# An antibody Fv against an AlpA family phage regulatory protein

The target is an AlpA family phage regulatory protein from Burkholderiales.

Target sequence: MATILRLPEVQAKTGKGRSATYADIDRGVMVKPIKLGERAVGFPDYEVDAIIKARIAGASEMELRTLVDKLHAQRKEGLQ

Starting Fv, with each chain numbered sequentially: VH: EVKLQESGGGLVQPGGSLKLSCATSGFTFSEYGMYWVRQTPEKRLEWVAYISGDGDRTYYPDTVKGRFTISRDNAKNTLYLQMSRLKSEDTAMYYCARLDYDNKFAYWGQGTTVTVSS VL: DIVLTQSPSSLSASLGDTITITCHASQNISIFLSWYQQKPGNIPKLLIYKASNLQTGVPSRFSGSGSGTGFTLTISSLQPEDIATYYCQQLLVLPVTFGGGTKLEIK

Modelled complex:
């Protein structure tokens, strides 16, 4: 069961501040938010959790970028 | 079967331009970041460009930044490298490569040769 | 940038020998080092990833070790088909960098 996290919930899970979270998104080591409405964005919890698991396992920056690429592409598989 | 095939190499004068292509098949292209790597006549391997799976992030070493542009068309499963203001030191065999989840380049194309000769 | 320095730059050995090639990283790269083989006229082929993991289809006479800044590729029981140039590569961070290569010849 997937839950959509708001940014403060992502920060609570990762232990990172708002600026650091956006920096990670810009570097491609955190997933981009999804639109929930005209002014609302969120993050699929299982995607954030996958990134946290990878960091705990000691993933390199390049591995994190690869994981993010896969997670983003998998968002489209639900439409097919 | 994962397949990568480069094309578009050739002979060009200094200052010239070329656009390389890398046709891919056998995998979900958009799941993978892609690389261009070149091998000089002295057999040195040099990374020249990276693009994220969705195409939104690109990175270059200083040696080619501003002259080379990596791009991808995920609908056509094709990777590109636009090369401009070519120099003699850009002479090399150019490979496309797929970055795998284990932090490895397990799949390389056959390469396409670029020769920049005055 | 993380500089990888390979040693030796060339090596000549006899069939059946065990040889080692080293790769030194200018910064700690943990285990994020790969080894490649390039036979004459061929494209580079991945042998070892994450310092010590053997890629599928690679003979077990190839092995890798090391972490941090020092890494070793070992080839035991050298075969004629092992004539190649060997490269290390780091995949910790961009820019991705390669060692200068080690050319192996068999007497």
């Amino acid at each position: 069961m997937a839950t959509i996290l708001r940014l403060p919930e992502v920060q609570a899970k990762t232990g990172k501040g708002r600026s650091a979270t956006y920096a990670d998104i810009d570097r491609g080591v955190m997933v981009k938010p999804i639109k929930l409405g005209e002014r609302a964005v969120g993050f699929p919890d299982y995607e954030v959790d996958a990134i946290i698991k990878a960091r705990i396992a000691g993933a390199s920056e390049m591995e994190l970028r690869t994981l993010v690429d896969k997670l983003h592409a998998q968002r489209k598989e639900g439409l097919q | 079967e994962v397949k990568l095939q480069e094309s578009g190499g050739g002979l060009v004068q200094p200052g010239g331009s070329l656009k390389l292509s890398c046709a891919t098949s056998g995998f979900t292209f958009s799941e993978y970041g892609m690389y261009w790597v070149r091998q000089t006549p002295e057999k040195r391997l040099e990374w020249v460009a990276y693009i994220s799976g969705d195409g939104d992030r690109t990175y270059y070493p200083d040696t080619v930044k501003g002259r080379f542009t990596i791009s991808r068309d995920n609908a056509k499963n094709t990777l590109y490298l636009q090369m401009s203001r070519l120099k003699s030191e850009d002479t090399a065999m150019y490979y496309c490569a797929r970055l795998d989840y284990d932090n490895k380049f397990a799949y390389w194309g056959q390469g396409t040769t670029v020769t920049v000769s005055s | 940038d993380i500089v990888l320095t390979q040693s030796p730059s060339s090596l000549s050995a006899s069939l059946g020998d065990t040889i080692t090639i080293t790769c030194h990283a200018s910064q700690n790269i943990s285990i994020f080092l790969s080894w490649y083989q390039q036979k004459p006229g061929n494209i580079p082929k991945l042998l070892i990833y994450k310092a010590s993991n053997l890629q599928t289809g690679v003979p077990s006479r190839f092995s890798g070790s090391g972490s941090g800044t020092g890494f070793t590729l070992t080839i035991s029981s050298l075969q004629p088909e092992d004539i190649a140039t060997y490269y290390c590569q780091q995949l910790l961070v961009l820019p991705v960098t390669f060692g200068g290569g080690t050319k192996l010849e068999i007497k």

All structures here are models, and their effects on binding are estimates that no experiment has tested.

## The light-chain loops and their heavy-chain neighbors

We begin with heavy E31F/light L92F, taking the starting design as our reference. Heavy E31 rests against target K70 and A73, near the like-charged E77. Light L92 touches target S60 and shares a backbone hydrogen bond with E61. The result is a large predicted loss. The antibody can no longer be placed reliably, so we cannot tell which phenylalanine is at fault.

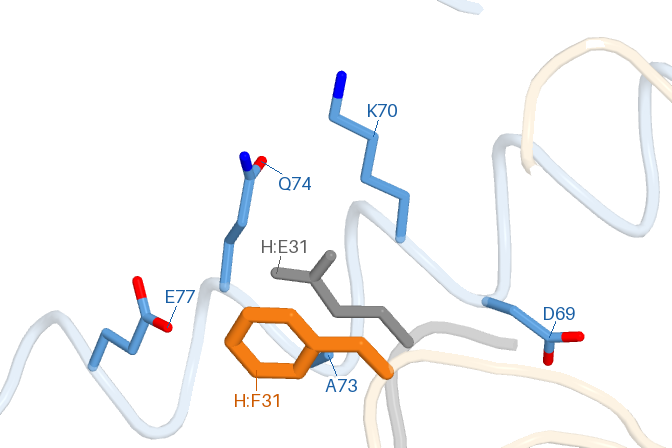
Heavy E31F near target K70, A73 and E77, with the old side chain gray, the new one orange and the target blue. The close-ups each come from a single predicted structure, whose polar contacts are dashed; the text follows the consensus of the predictions, so the two can differ.

Now take light F32L/V93I, where F32 lies against target S60 and V93 against target E61. This is predicted to be very harmful. Again no dependable complex emerges, leaving no contacts to explain the loss.

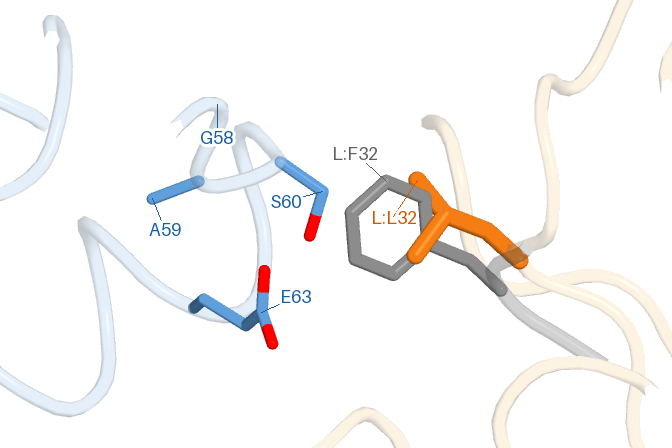
Light F32L beside target G58, A59, S60 and E63.

In heavy Y50V/light L91M, the tyrosine being replaced hydrogen-bonds to target D69, and the leucine only grazes target S60 and M62. The pair is predicted to be harmless. Valine loses touch with the target, while methionine settles against M62 and heavy R57 reaches target I25. Perhaps gains and losses cancel. We keep the reference.

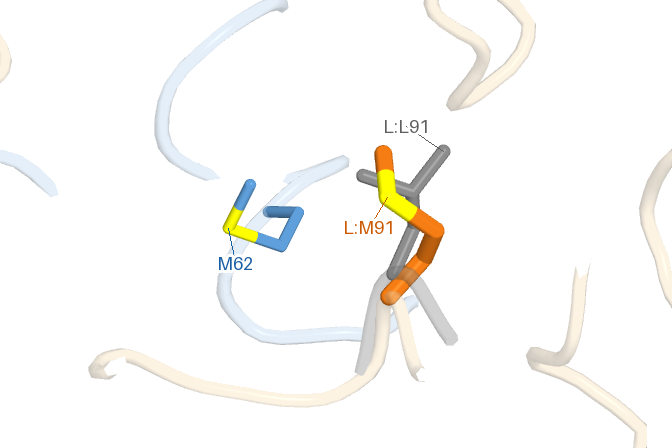
Light L91M with target M62.

Next comes light F32H/L92D. Both original side chains lean on target S60, and L92 also has its backbone bond to E61. The modelled interaction gets stronger. Histidine stays against S60 and adds a hydrogen bond to the backbone of target G58. Aspartate keeps the E61 bond, which needs no particular side chain, and heavy Y50 now touches target R65. This small loop of the target plausibly suits polar partners, although we cannot divide the credit. This mutant becomes the reference.

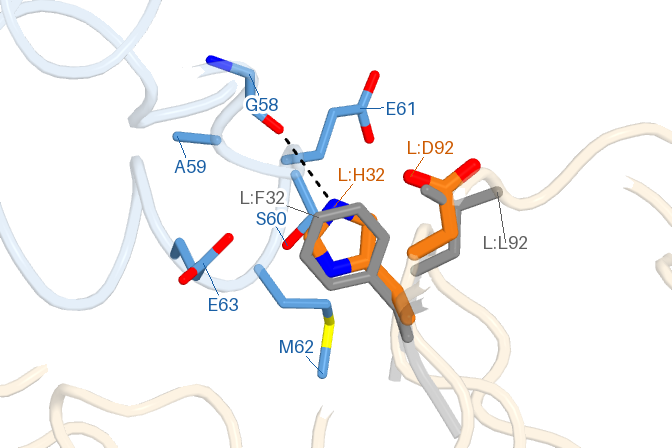
Light F32H/L92D around target G58, S60, E61 and M62.

## The heavy-chain loops around target D69 and K70

Consider heavy G53I/Y59F. The backbone of G53 hydrogen-bonds to target D69, and in this reference Y59 bonds to the backbone of target R27. We see a large predicted loss, with no trustworthy placement of the antibody. A branched side chain might crowd D69, and phenylalanine lacks tyrosine's hydroxyl, but either explanation is conjecture.

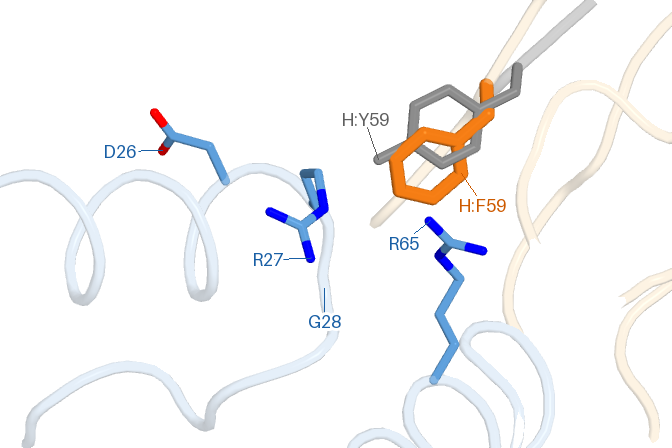
Heavy Y59F near target D26, R27, G28 and R65.

Heavy G53I/Y101I changes that same D69-bonded glycine along with a tyrosine that lies against target T66 and K70. The modelled interaction gets much weaker. Heavy I53 presses on D69 and K70, but the backbone bonds to D69 from both heavy 53 and heavy G33 disappear, and I101 makes no lasting contact. The added bulk may be displacing the loops that hold this aspartate.

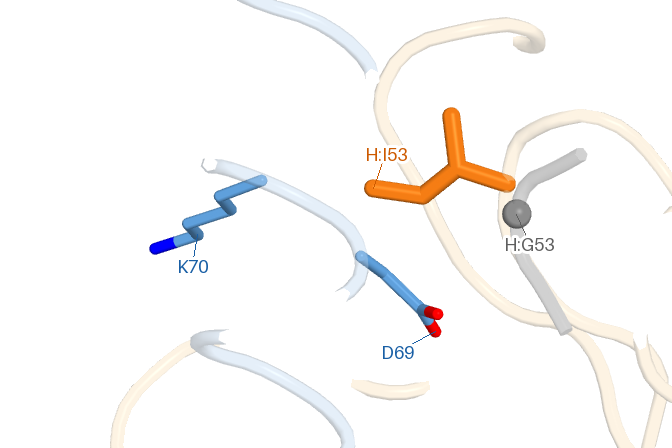
Heavy G53I against target D69 and K70.

With heavy Y32D/Y101H, we replace a tyrosine that just brushes target D69 and the one resting on T66 and K70. Predicted binding is essentially unchanged. The aspartate forms a salt bridge with K70, and histidine keeps the K70 contact but gives up T66. A new charge pair evidently need not bring a net benefit, and the reference stays.

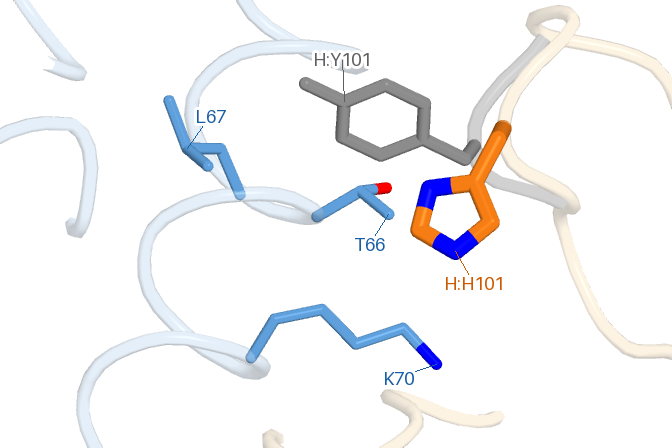
Heavy Y101H beside target T66, L67 and K70.

What about heavy Y50V/S52R? Y50 touches target R65 and bonds to D69, while S52 sits at the fringe of D69. The prediction is a large loss, and the model finds no convincing arrangement. Since Y50V was tolerated earlier, the long arginine is a suspect, though that comparison had a different reference and partner mutation.

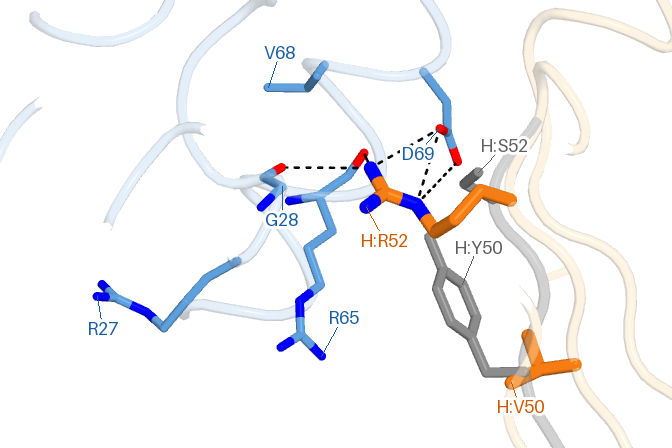
Heavy Y50V/S52R near target R27, R65 and D69.

Heavy Y32T/Y101K revisits the tyrosines at the edge of target D69 and against T66 and K70. It is predicted to be harmless. Threonine remains peripheral and lysine finds no stable partner, while heavy Y59 gains a bond to the target G28 backbone and light L91 meets target M62. Neither tyrosine seems indispensable, but we carry nothing forward.

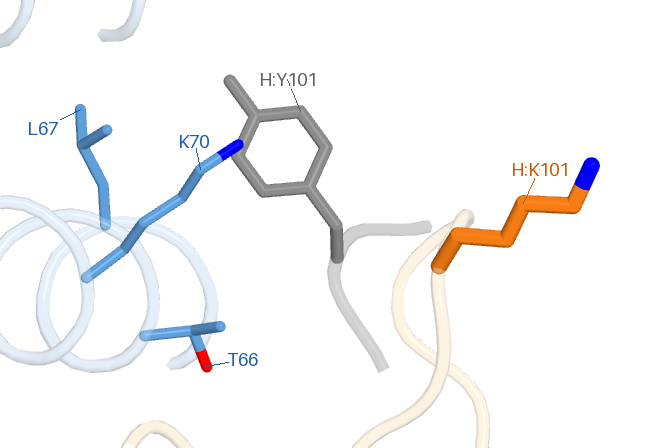
Heavy Y101K beside target T66, L67 and K70.

## CDR-H2 and the rim of the site

Turn to heavy Y50M/light V93T. Heavy Y50 engages target R65 and D69, and light V93 rests against target E61. This pair is predicted to be strongly harmful. Threonine does hydrogen-bond to E61, but methionine loses the D69 bond and scarcely reaches R65. That could contribute, although the tolerated Y50V mutant also lacked the D69 bond.

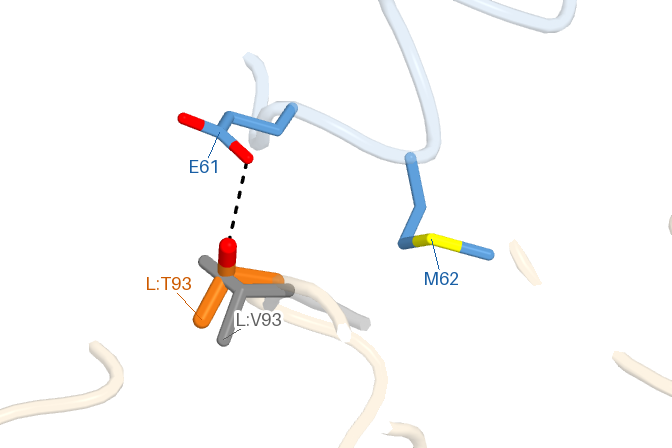
Light V93T with target E61 and M62.

Heavy D56L/light V93T alters the same valine beside target E61, plus an aspartate that forms a salt bridge with target K32. Here the modelled interaction becomes far weaker. Leucine hardly meets K32, threonine has no persistent contact this time, and light V96 leaves target M62. Removing the lysine's charged partner is a plausible cost, but V93T is common to both of these losses.

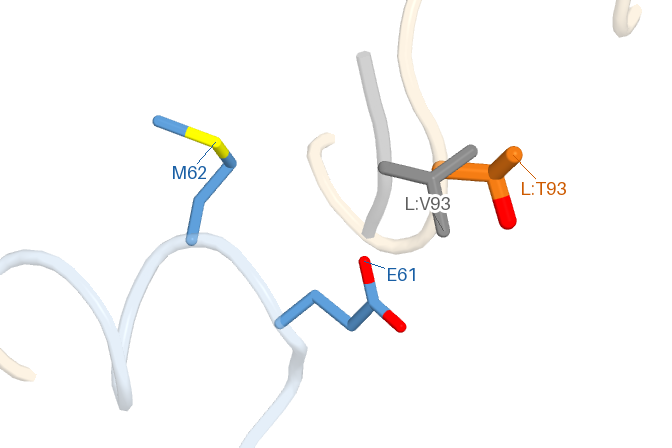
Light V93T near target E61 and M62.

In heavy S30N/light K50Q, the serine only skims target D69 and A73, whereas the lysine has a salt bridge to target E63. There is no appreciable predicted change. Asparagine stays on the margin, and glutamine hydrogen-bonds to E63, suggesting that a neutral donor can serve there. The reference is retained.

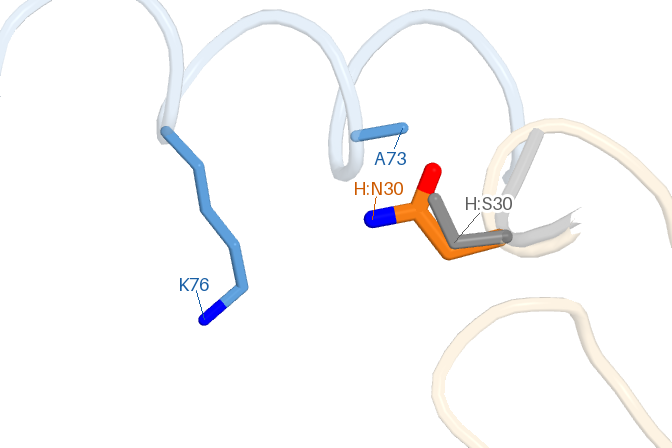
Heavy S30N near target A73 and K76.

Now we try heavy G53Y/light V93I, changing the glycine bonded to target D69 and the valine against target E61. The outcome is a large predicted loss. Isoleucine preserves the E61 contact. Tyrosine lies against D69 and target H72, even hydrogen-bonding to H72, but the backbone bond to D69 is gone. New side-chain contacts may be a poor substitute for glycine's close approach.

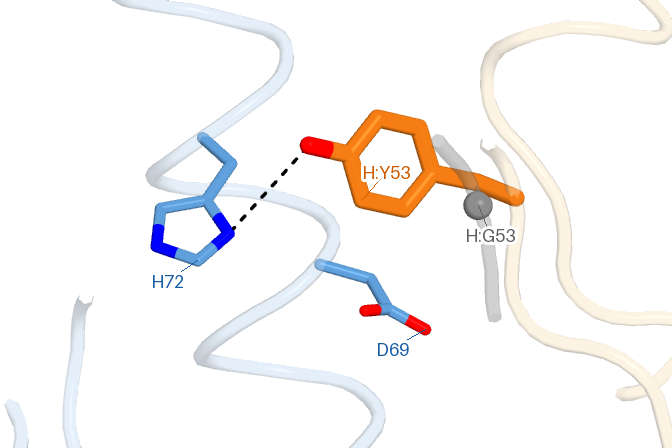
Heavy G53Y with target D69 and H72.

Heavy Y32H/light H32T changes position 32 in each chain. The heavy tyrosine is barely within reach of target D69, and the light histidine touches target S60 and bonds to the G58 backbone. The modelled interaction gets weaker. Heavy H32 remains marginal, light T32 loses hold of the target, and heavy L99 slips off target M62. Since other replacements of heavy Y32 were tolerated, the likelier cause is that threonine is too short for this site.

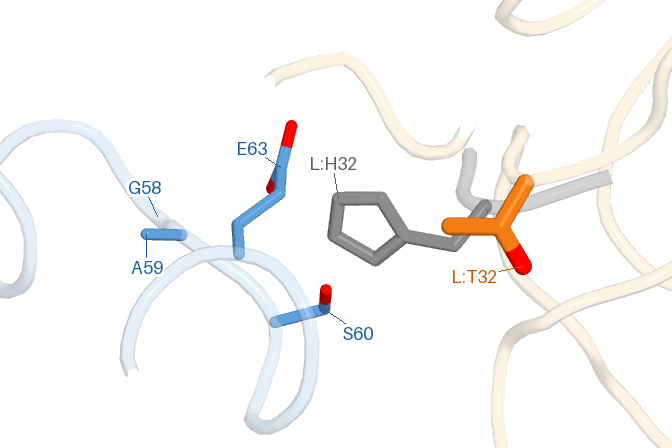
Light H32T beside target G58, A59, S60 and E63.

## The heavy chain and the target's basic residues

Take heavy S30D/D56E, where S30 is loosely adjacent to target D69 and A73, and D56 pairs with target K32. These mutations are predicted to be harmless. Glutamate maintains the K32 salt bridge, so the charge may matter more than the length. Aspartate adds a bridge to target K76, perhaps too exposed to water to count for much. We stay with the reference.

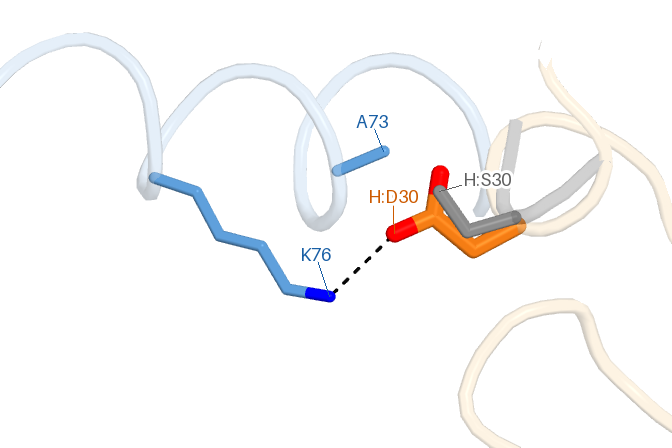
Heavy S30D near target A73 and K76.

Heavy G53Y/Y101K combines changes at the glycine bonded to target D69 and the tyrosine against T66 and K70. Predicted binding falls steeply, and the complex cannot be modelled with confidence. Y101K was tolerated alongside Y32T, which points toward the bulk at position 53.

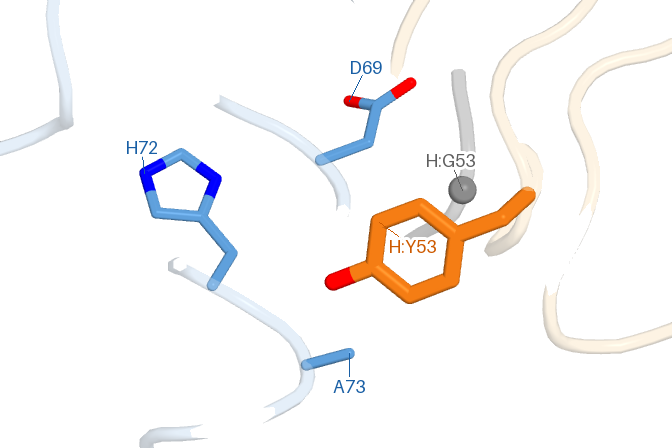
Heavy G53Y near target D69, H72 and A73.

In heavy Y59M/Y101R, we replace the tyrosine bonded to the target R27 backbone and the one lying on T66 and K70. This is predicted to be helpful. Methionine rests against target R27 and R65, and heavy R57 also meets R27 while no longer sitting near the like-charged target K32. A flexible, nonpolar side chain may fit well along the arginines' hydrocarbon stems. Heavy R101 touches K70 despite their shared charge, so its contribution is unclear. Both mutations enter the reference.

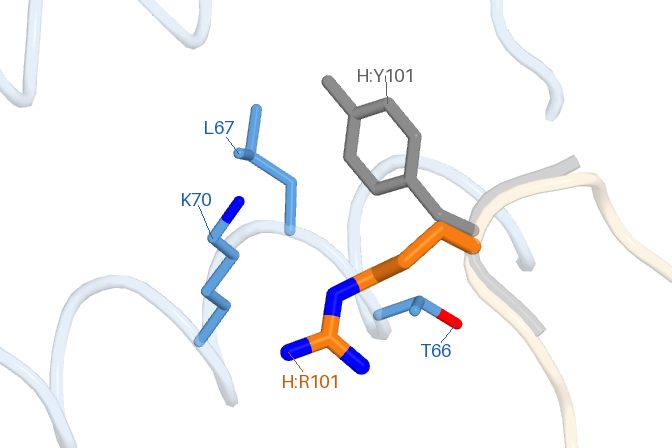
Heavy Y101R beside target T66, L67 and K70.

Heavy M59Y/L99A restores tyrosine in place of the methionine against target R27 and R65, and shortens a leucine that touches target M62. It is predicted to be very harmful. Tyrosine regains its R27 backbone bond and touches R65, but alanine cannot reach M62, and heavy Y35 loses that contact too. Disrupted nonpolar packing around M62 is a likely cost, though the reversion may contribute.

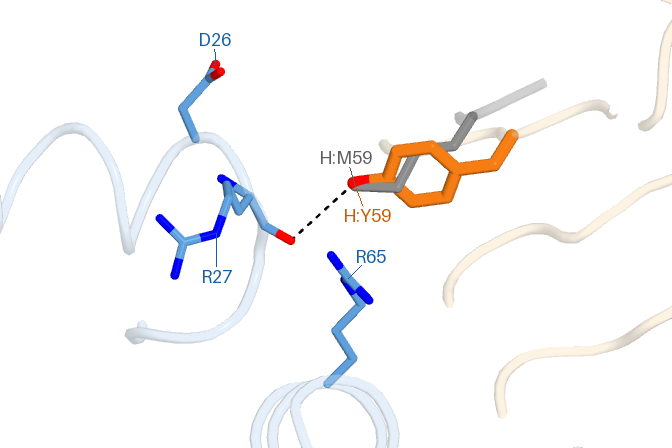
Heavy M59Y near target D26, R27 and R65.

## The interface as a whole

The best design carries heavy Y59M/Y101R and light F32H/L92D. It shows a large predicted gain over the start, with moderate confidence in the modelled interface.

Final sequence: VH: EVKLQESGGGLVQPGGSLKLSCATSGFTFSEYGMYWVRQTPEKRLEWVAYISGDGDRTMYPDTVKGRFTISRDNAKNTLYLQMSRLKSEDTAMYYCARLDRDNKFAYWGQGTTVTVSS VL: DIVLTQSPSSLSASLGDTITITCHASQNISIHLSWYQQKPGNIPKLLIYKASNLQTGVPSRFSGSGSGTGFTLTISSLQPEDIATYYCQQLDVLPVTFGGGTKLEIK

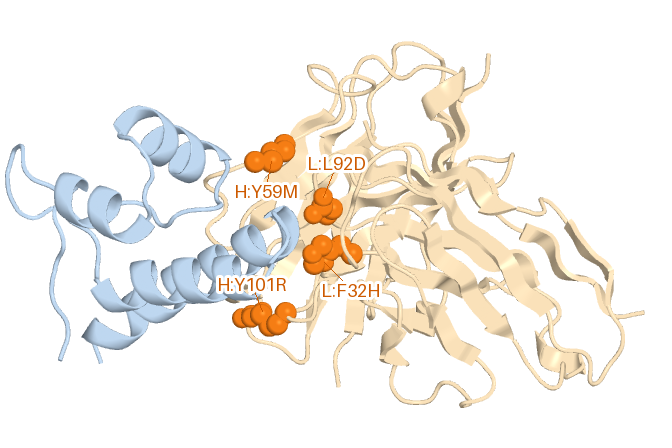
The final complex, with the target pale blue, the binder pale orange and the side chains that differ from the start as orange spheres.

So what does this target want? The predictions favor nonpolar side chains around target M62, supplied by heavy Y35 and L99 and light L94 and V96. At target D69 they favor close backbone bonds from heavy G33 and G53, supported by heavy Y50. Target K32 pairs with acids at heavy 54 and 56, and target E63 with a lysine or neutral hydrogen-bond donor at light 50. Heavy R57 bonds to the backbone of target I25 and D26.

Along the target's G58 to M62 stretch, the models favor light H32 together with D92. In the final complex the histidine touches S60, although its G58 bond is no longer seen, and the D92 backbone bonds to E61 and M62. They also favor heavy M59 against target R27 and R65, paired with heavy R101. Heavy 30, 32 and 101 appear fairly permissive.

Above all, the predictions argue against bulk at heavy 53. They also discourage shortening heavy L99 or light H32, removing the charge at heavy 56, and replacing light V93, which accompanied a large predicted loss each time. Because mutations always came in pairs, these preferences are inferences, and an extra hydrogen bond or salt bridge does not by itself ensure a predicted gain.